Client: The target is a bacterial SurA N-terminal domain-containing protein. Its site mixes exposed hydrophobic side chains with many arginines, so a binder has to cover greasy patches while accommodating charge.

The target sequence is: MAPRRFARAAALAVLALSPASAQQPELIERTMAIVGGQAITLSDARAAASLGLVDVGRSVEPDQTATARLVDRELMLREVRRYAPPAPSEAAIDARLAELRQAFPEPTLTRVFEATGLTEARLRAWVRDDLRTQTYLLQRFASASTPTDAEIAAAYVQQRPEFDAAGTTFEHAAPILRERLIASRRRELIADWVADLRRRTEVILLVQ

The starting minibinder, 79 residues long, is: MSLAELLSEPQDEKDRIISELYGVFVVLWQEKVKKNPDSEEDLKTAFSEFLEEAEDVIVNLSDYYEELIELVEEFLDSL

The predicted pose of the binder on its target:
């Protein structure tokens, strides 16, 4: 079966199973959450999910999942604004926007802009804020996320079957394990920090 | 590496691509079918056009179709 024919046939078969849904009018803007007085809207949630600016994974309730991610993002942004780390260069912002455009065909970006009211200027500001936040998180948690050599060795022993199956020596596994440990610890540290921010900040969820 | 990737569990490239493709389908469904059930052909056309364009960006796009179909079917069953 030719890949293009299969893809179209599969898409058509899936669409034939779609329930009839005479829903509300075209996108009705509504507030999904309020974080310290800052509103997060349905348009924000849909723009972020559509462009991969937040990870909704395989959620069957993507609007709610995207909203939860944006609440956490706004909590972090409030702290980033207070510490005022250096703004990213225009070149860094341009590079990230280019990566976004490479991930999506141009007509898809146009459709998202039209559906959500997102503008090029707002997307650029969003990317700038993400780059500032990313830099802040990497710097804030760099030391606390670094594993010891003993911890890397223990991880190798624990994951030995994976590396034995791949024929990977400890020497080659160690940098892989180090990166995995750093990423995992950083996620835990960020989650704990955001939980603390949420306890200290007014968060109102308006969507069930 | 993006902020979303920094905050997320690690995933291999296949899972990331499938999640992105699924996300596009969900958005198109919300724009076309949720608002107007008679727009089923418009959704099929829009998603097919997206997939044709994605072939220029994603190597071996057809490798993802089986899992993508499963996700889309699960989404539709949840409605």
């Amino acid at each position: 079966m030719a890949p293009r024919r299969f893809a179209r046939a599969a898409a058509l078969a899936v669409l034939a199973l779609s329930p009839a849904s005479a829903q509300q009018p075209e996108l009705i803007e509504r507030t999904m959450a309020i974080v310290g007085g800052q509103a997060i809207t349905l348009s924000d949630a849909r723009a972020a999910a559509s462009l991969g600016l937040v990870d909704v994974g395989r959620s069957v309730e993507p609007d709610q999942t995207a909203t939860a991610r944006l609440v956490d993002r706004e909590l972090m942004l409030r702290e980033v604004r207070r510490y005022a780390p250096p703004a990213p260069s225009e070149a860094a912002i341009d590079a990230r926007l280019a990566e976004l455009r490479q991930a999506f065909p141009e007509p898809t970006l146009t459709r998202v802009f039209e559906a959500t009211g997102l503008t090029e200027a707002r997307l650029r500001a969003w990317v700038r804020d993400d780059l500032r936040t990313q830099t802040y998180l990497l710097q804030r948690f760099a030391s606390a996320s670094t594993p010891t050599d003993a911890e890397i060795a223990a991880a190798y022993v624990q994951q030995r079957p994976e590396f034995d199956a791949a024929g990977t020596t400890f020497e080659h596994a160690a940098p892989i394990l180090r990166e995995r440990l750093i990423a995992s610890r950083r996620r835990e540290l960020i989650a704990d920090w955001v939980a603390d921010l949420r306890r200290r900040t007014e968060v109102i969820l308006l969507v069930q | 590496m993006s902020l979303a990737e920094l905050l997320s569990e690690p995933q291999d490239e296949k899972d990331r691509i499938i999640s992105e493709l699924y996300g596009v389908f969900v958005v198109l469904w919300q724009e076309k079918v949720k608002k107007n059930p008679d727009s089923e052909e418009d959704l099929k056309t829009a998603f097919s056009e997206f997939l044709e364009e994605a072939e220029d960006v994603i190597v071996n796009l057809s490798d993802y179709y089986e899992e993508l179909i499963e996700l889309v079917e699960e989404f539709l069953d949840s409605l």

Consultant: All structures and effects on binding here are model predictions, with no assay behind them. The starting binder has no reliably predicted placement on the target. Each set of replacements is made in the binder, on the best design so far, and judged against it.

Client: What does K34A/I69F do, in helices 2 and 4?

Consultant: There are no dependable earlier contacts to compare. Predicted binding is greatly improved, and both replacements are carried forward. Neither new residue touches the target steadily, so contacts do not explain the gain.

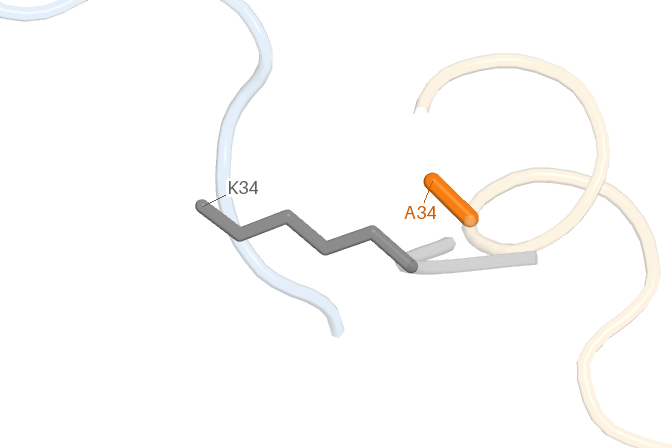
K34A, old side chain gray and new orange, with the old binder laid onto the new pose; target residues, blue in close-ups, are too distant to appear here. In every panel, a dashed line is a polar contact in that particular model; the text goes by what most predictions agree on, which may be fewer bonds.

Client: And A4S/L6F/E9Q, around helix 1?

Consultant: Binder A4 rests on target V54, L6 nestles against target Q134, L137, L138 and R186, and E9 forms a salt bridge with target R187. The design ranks far lower and has no reliable placement. Phenylalanine may crowd the leucine's site, and glutamine lacks the charge for a salt bridge, but their effects cannot be separated.

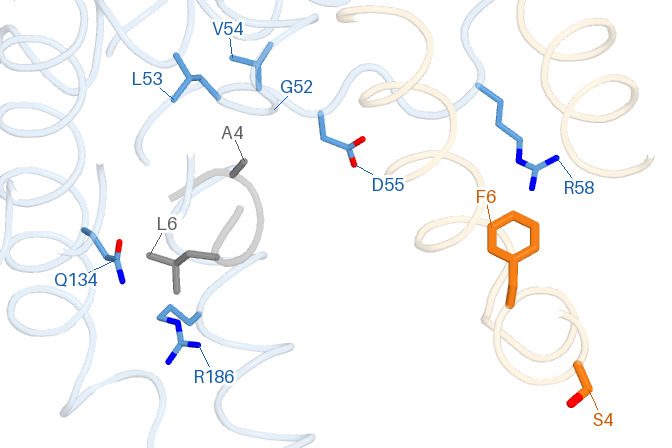
L6F and A4S laid onto the earlier pose, near target V54, Q134 and R186.

Client: What about E20R alone, in helix 2?

Consultant: E20 has no lasting target contact. Predicted affinity increases, and R20 is kept. It lies against target F104, although binder Q30 loses a hydrogen bond to target R46. Arginine's long chain and flat, charged end plausibly suit an aromatic neighbour.

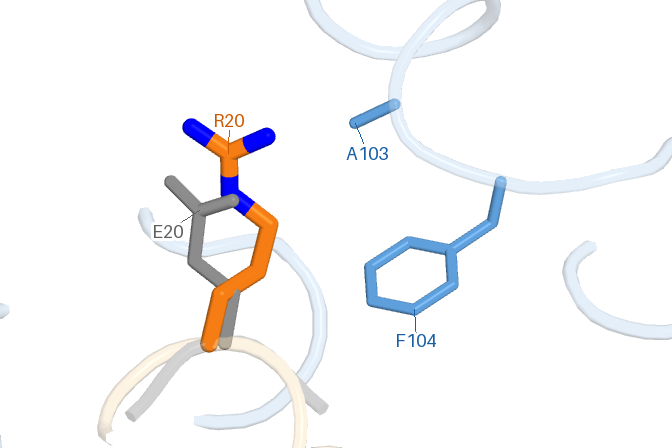
E20R beside target A103 and F104.

Client: How does L6H/E67I fare?

Consultant: L6 occupies the patch around target L137 and L138, while E67 in helix 4 pairs with target R58. The modelled interaction gets much weaker, leaving no trustworthy pose. Putting polar histidine among leucines, removing the salt bridge, or both could be responsible.

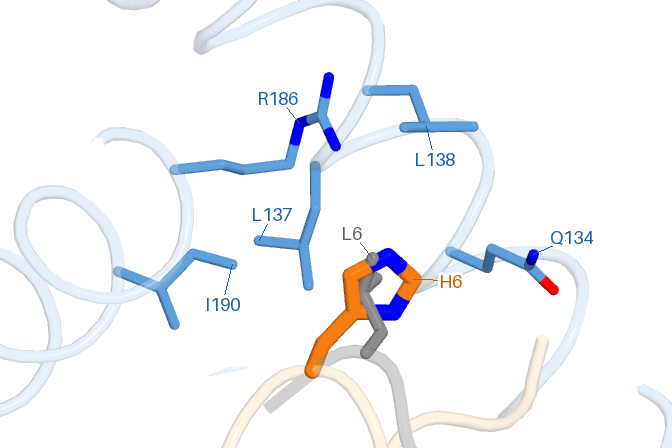
L6H with target Q134, L137, L138, R186 and I190.

Client: What happens with E9D/Y22M/S62E?

Consultant: Beforehand, E9 bridges to target R187, Y22 leans on target R58 and S59 and hydrogen-bonds to the latter's backbone, and S62 has no steady partner. The design ranks higher, so all three stay. D9 only grazes R187, and M22 and E62 make no steady contact. The binder shifts, bringing its D15 against target R58 and its S19 into a hydrogen bond with the target V56 backbone. The gain may come from this repositioning, despite some contacts lost in helix 1.

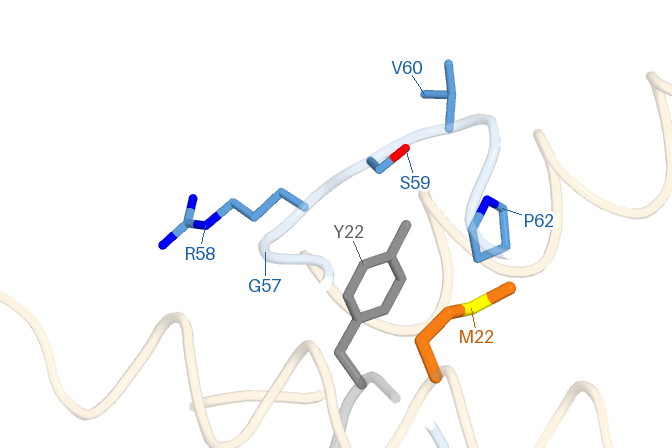
Y22M near target R58, S59 and P62.

Client: And V24F/P37L/E41F?

Consultant: V24 in helix 2 sits against target S50 and F104, P37 brushes target A22, and E41 has no regular contact. Predicted binding is sharply reduced. F24 meets target T108 in a shifted pose, and binder F50 and E53 leave target P105. The ring may be too bulky for valine's place, though losing a loop proline could also matter.

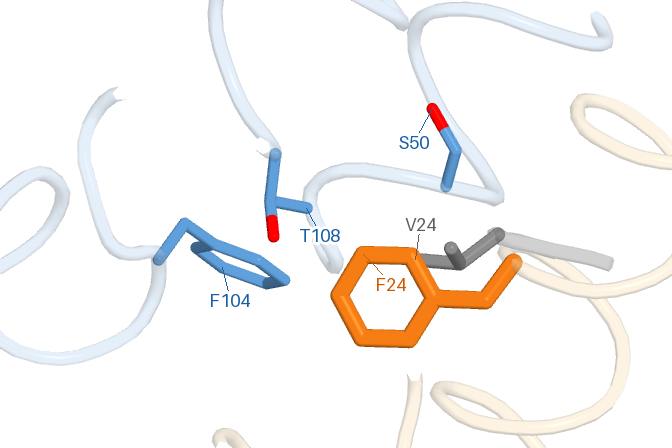
V24F among target S50, F104 and T108.

Client: What does S8Q/E67K/E73Y do?

Consultant: S8 lightly touches target D55 and R187, E67 pairs with target R58, and E73 has no stable partner. Predicted affinity decreases steeply. Q8 gains a backbone hydrogen bond to R187, but K67 puts positive charge beside R58. Repulsion is a likely contributor, consistent with the earlier design that also removes this glutamate.

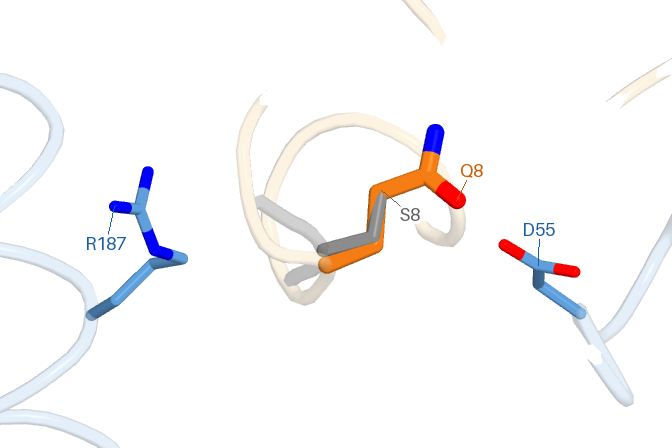
S8Q beside target D55 and R187.

Client: How about R16M/D77T?

Consultant: R16 in helix 2 lies against target D55, while D77 makes no steady contact. The pair is predicted to be very damaging. M16 still touches D55, but the pose moves and binder Q30 loses its hydrogen bond to the target A115 backbone. A positive charge near the aspartate may help hold the helix in position.

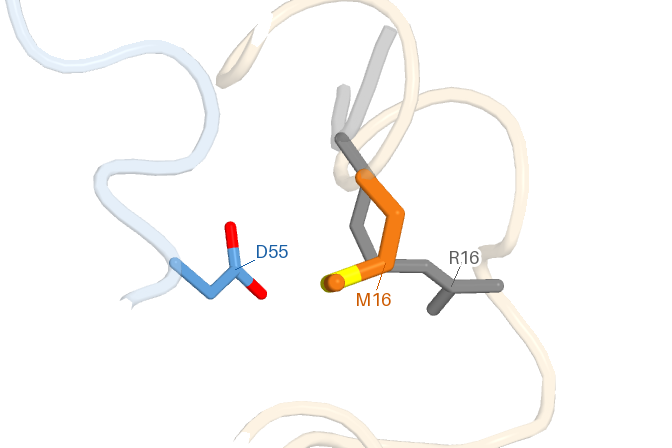
R16M next to target D55.

Client: And L28V/Q30M/A34V, further along helix 2?

Consultant: L28 rests on target R111, Q30 hydrogen-bonds to target R46 and the A115 backbone, and A34 skims target P25 and E26. This design ranks far lower. V28 still reaches R111, but M30 and V34 have no steady partners in the altered pose. Methionine cannot reproduce glutamine's hydrogen bonds, which probably accounts for part of the loss.

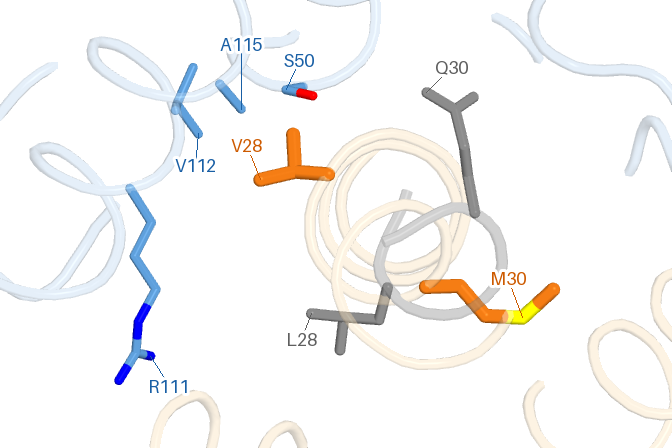
L28V and Q30M near target R111, V112 and A115, with the old binder laid onto the new pose.

Client: What comes of M1R/R20D/V24A?

Consultant: The M1 backbone hydrogen-bonds to target R96 and Q134, R20 covers target G52, A103 and F104, and V24 meets target S50 and F104. The modelled interaction gets far weaker, with no dependable placement. Shortening two side chains around F104 may leave that patch uncovered, though no replacement is isolated.

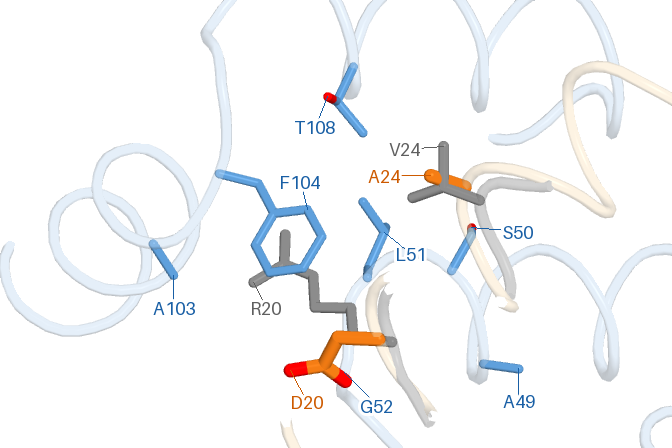
R20D and V24A laid onto the earlier pose, near target S50, G52, A103 and F104.

Client: What about I58E, in a loop?

Consultant: I58 has no consistent target contact. Predicted binding is greatly reduced. E58 just reaches target A103, the pose changes, and binder F50 and E53 come off target P105. Isoleucine may support the binder's own shape in a way a charged residue cannot.

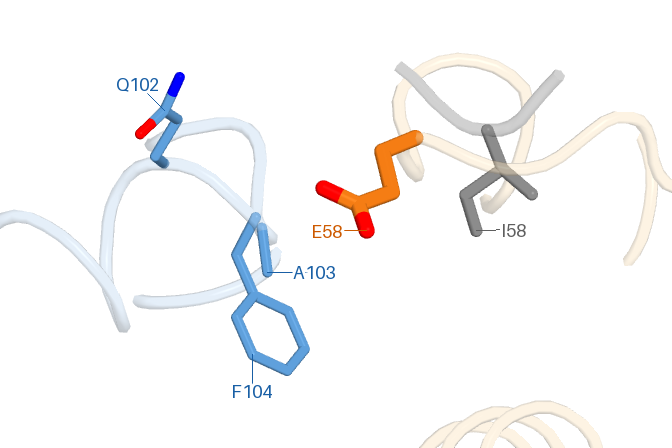
I58E near target Q102, A103 and F104.

Client: And D15G, early in helix 2?

Consultant: D15 lies against target R58 and forms a salt bridge with it. The replacement is predicted to be advantageous and is kept. G15 only brushes target D55, G57 and R58. Binder D12 takes over the salt bridge, binder K14 no longer sits close to R58, and binder L3 and A4 regain contacts with target Q134 and V54. Removing the side chain seems to allow a better arrangement of charges.

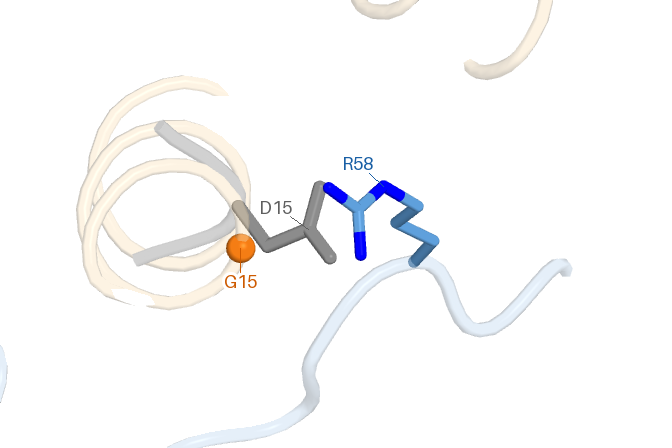
D15G beside target R58.

Client: How does Q30P fare?

Consultant: Q30 hydrogen-bonds to target R46 and the A115 backbone. Predicted affinity decreases. P30 scarcely reaches R46, and the binder shifts. Like methionine, proline lacks the side-chain amide, which is the likely shared problem, and it may also distort the helix.

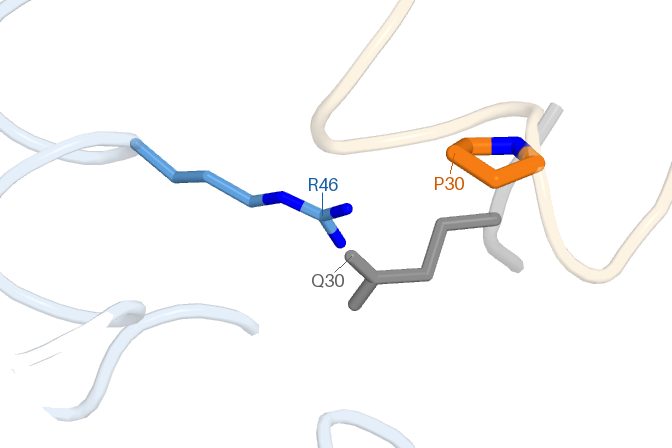
Q30P near target R46, with the old binder laid onto the new pose.

Client: What does D12T do?

Consultant: D12, in the loop before helix 2, holds a salt bridge with target R58. The design ranks far lower and cannot be placed with confidence. As a lone replacement, it suggests that this negative charge matters, at least once binder D15 is gone.

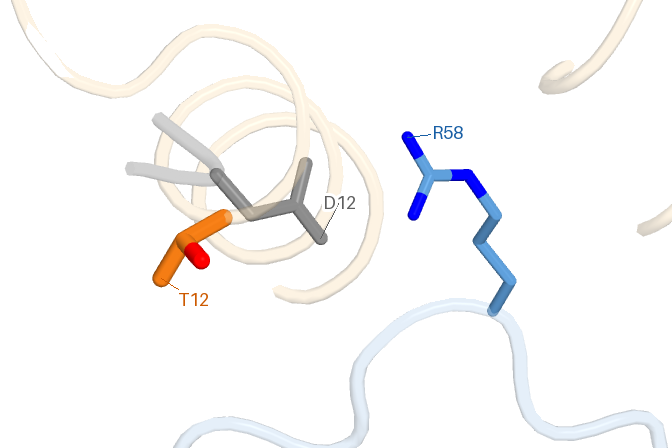
D12T laid onto the earlier pose, beside target R58.

Client: And E73Q/E74G, in helix 4?

Consultant: E73 grazes target V14 and L17, and E74 rests on target V60. The modelled interaction gets weaker. In a shifted pose, Q73 only brushes target A9 and G74 has no steady contact. Glycine may cost both packing and helix stability, though the two replacements are not separated.

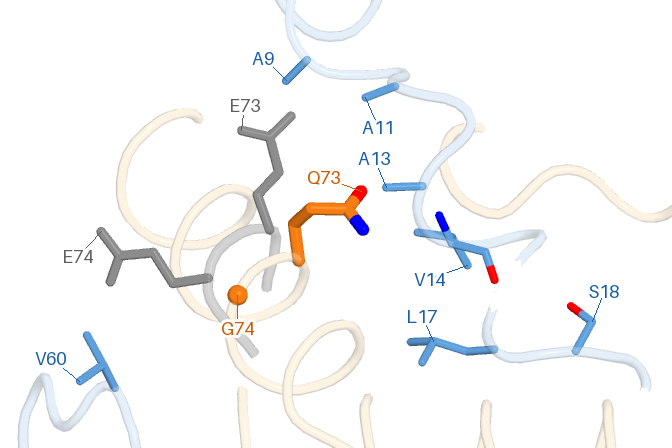
E73Q and E74G with target A9, V14, L17 and V60.

Client: What about L28M/K44L?

Consultant: L28 contacts target R111, while K44 in helix 3 lies along target L12, L15 and A16. Predicted binding is strongly reduced. M28 keeps the R111 contact, but L44 loses its partners, the pose moves, and binder S19 lets go of target D55. Lysine's long carbon chain may reach a hydrophobic patch that leucine cannot, although M28 could contribute too.

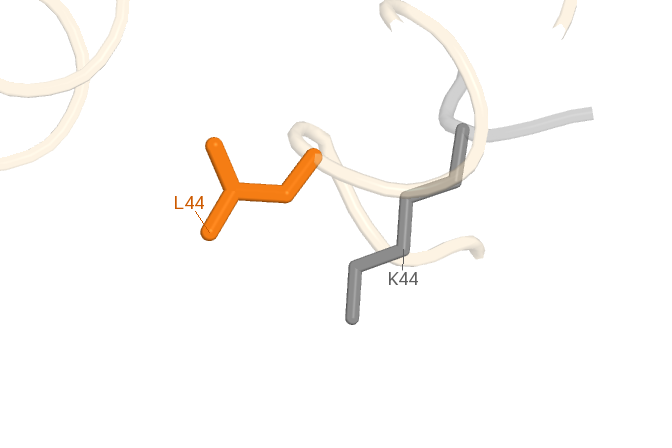
K44L with the old binder laid onto the new pose and no target residue near enough to draw.

Client: Which design is best overall?

Consultant: The one carrying E9D/D15G/E20R/Y22M/K34A/S62E/I69F. It ranks far higher than the start, and its interface is confidently predicted.

Its sequence is: MSLAELLSDPQDEKGRIISRLMGVFVVLWQEKVAKNPDSEEDLKTAFSEFLEEAEDVIVNLEDYYEELFELVEEFLDSL

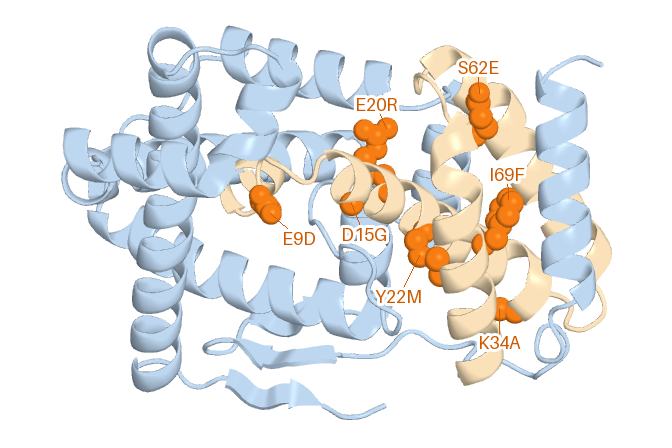
The final complex, with the target pale blue, the binder pale orange and side chains that differ from the start as orange spheres.

Client: So what does this target want from a binder?

Consultant: The predictions favor acidic residues at binder positions 12 and 67 around target R58, with glycine at 15. They also favor arginine at 20 near target A103 and F104, and glutamine at 30 to hydrogen-bond with target R46 and A115. Single replacements support positions 12, 15, 20 and 30, as well as isoleucine over glutamate at 58.

With less direct evidence, they favor leucine at 6 against target L137 and L138, compact valine at 24 against target F104, and a long side chain at 44. In the final model, binder S19 hydrogen-bonds to target D55, binder F69 covers target A10, A11 and V14, and binder F50 and E53 rest on target P105, contacts missing from several much lower-ranked designs.

The predictions argue against positive charge facing target R58, stripping the amide from position 30, and assuming that a bulkier or greasier side chain will fit better.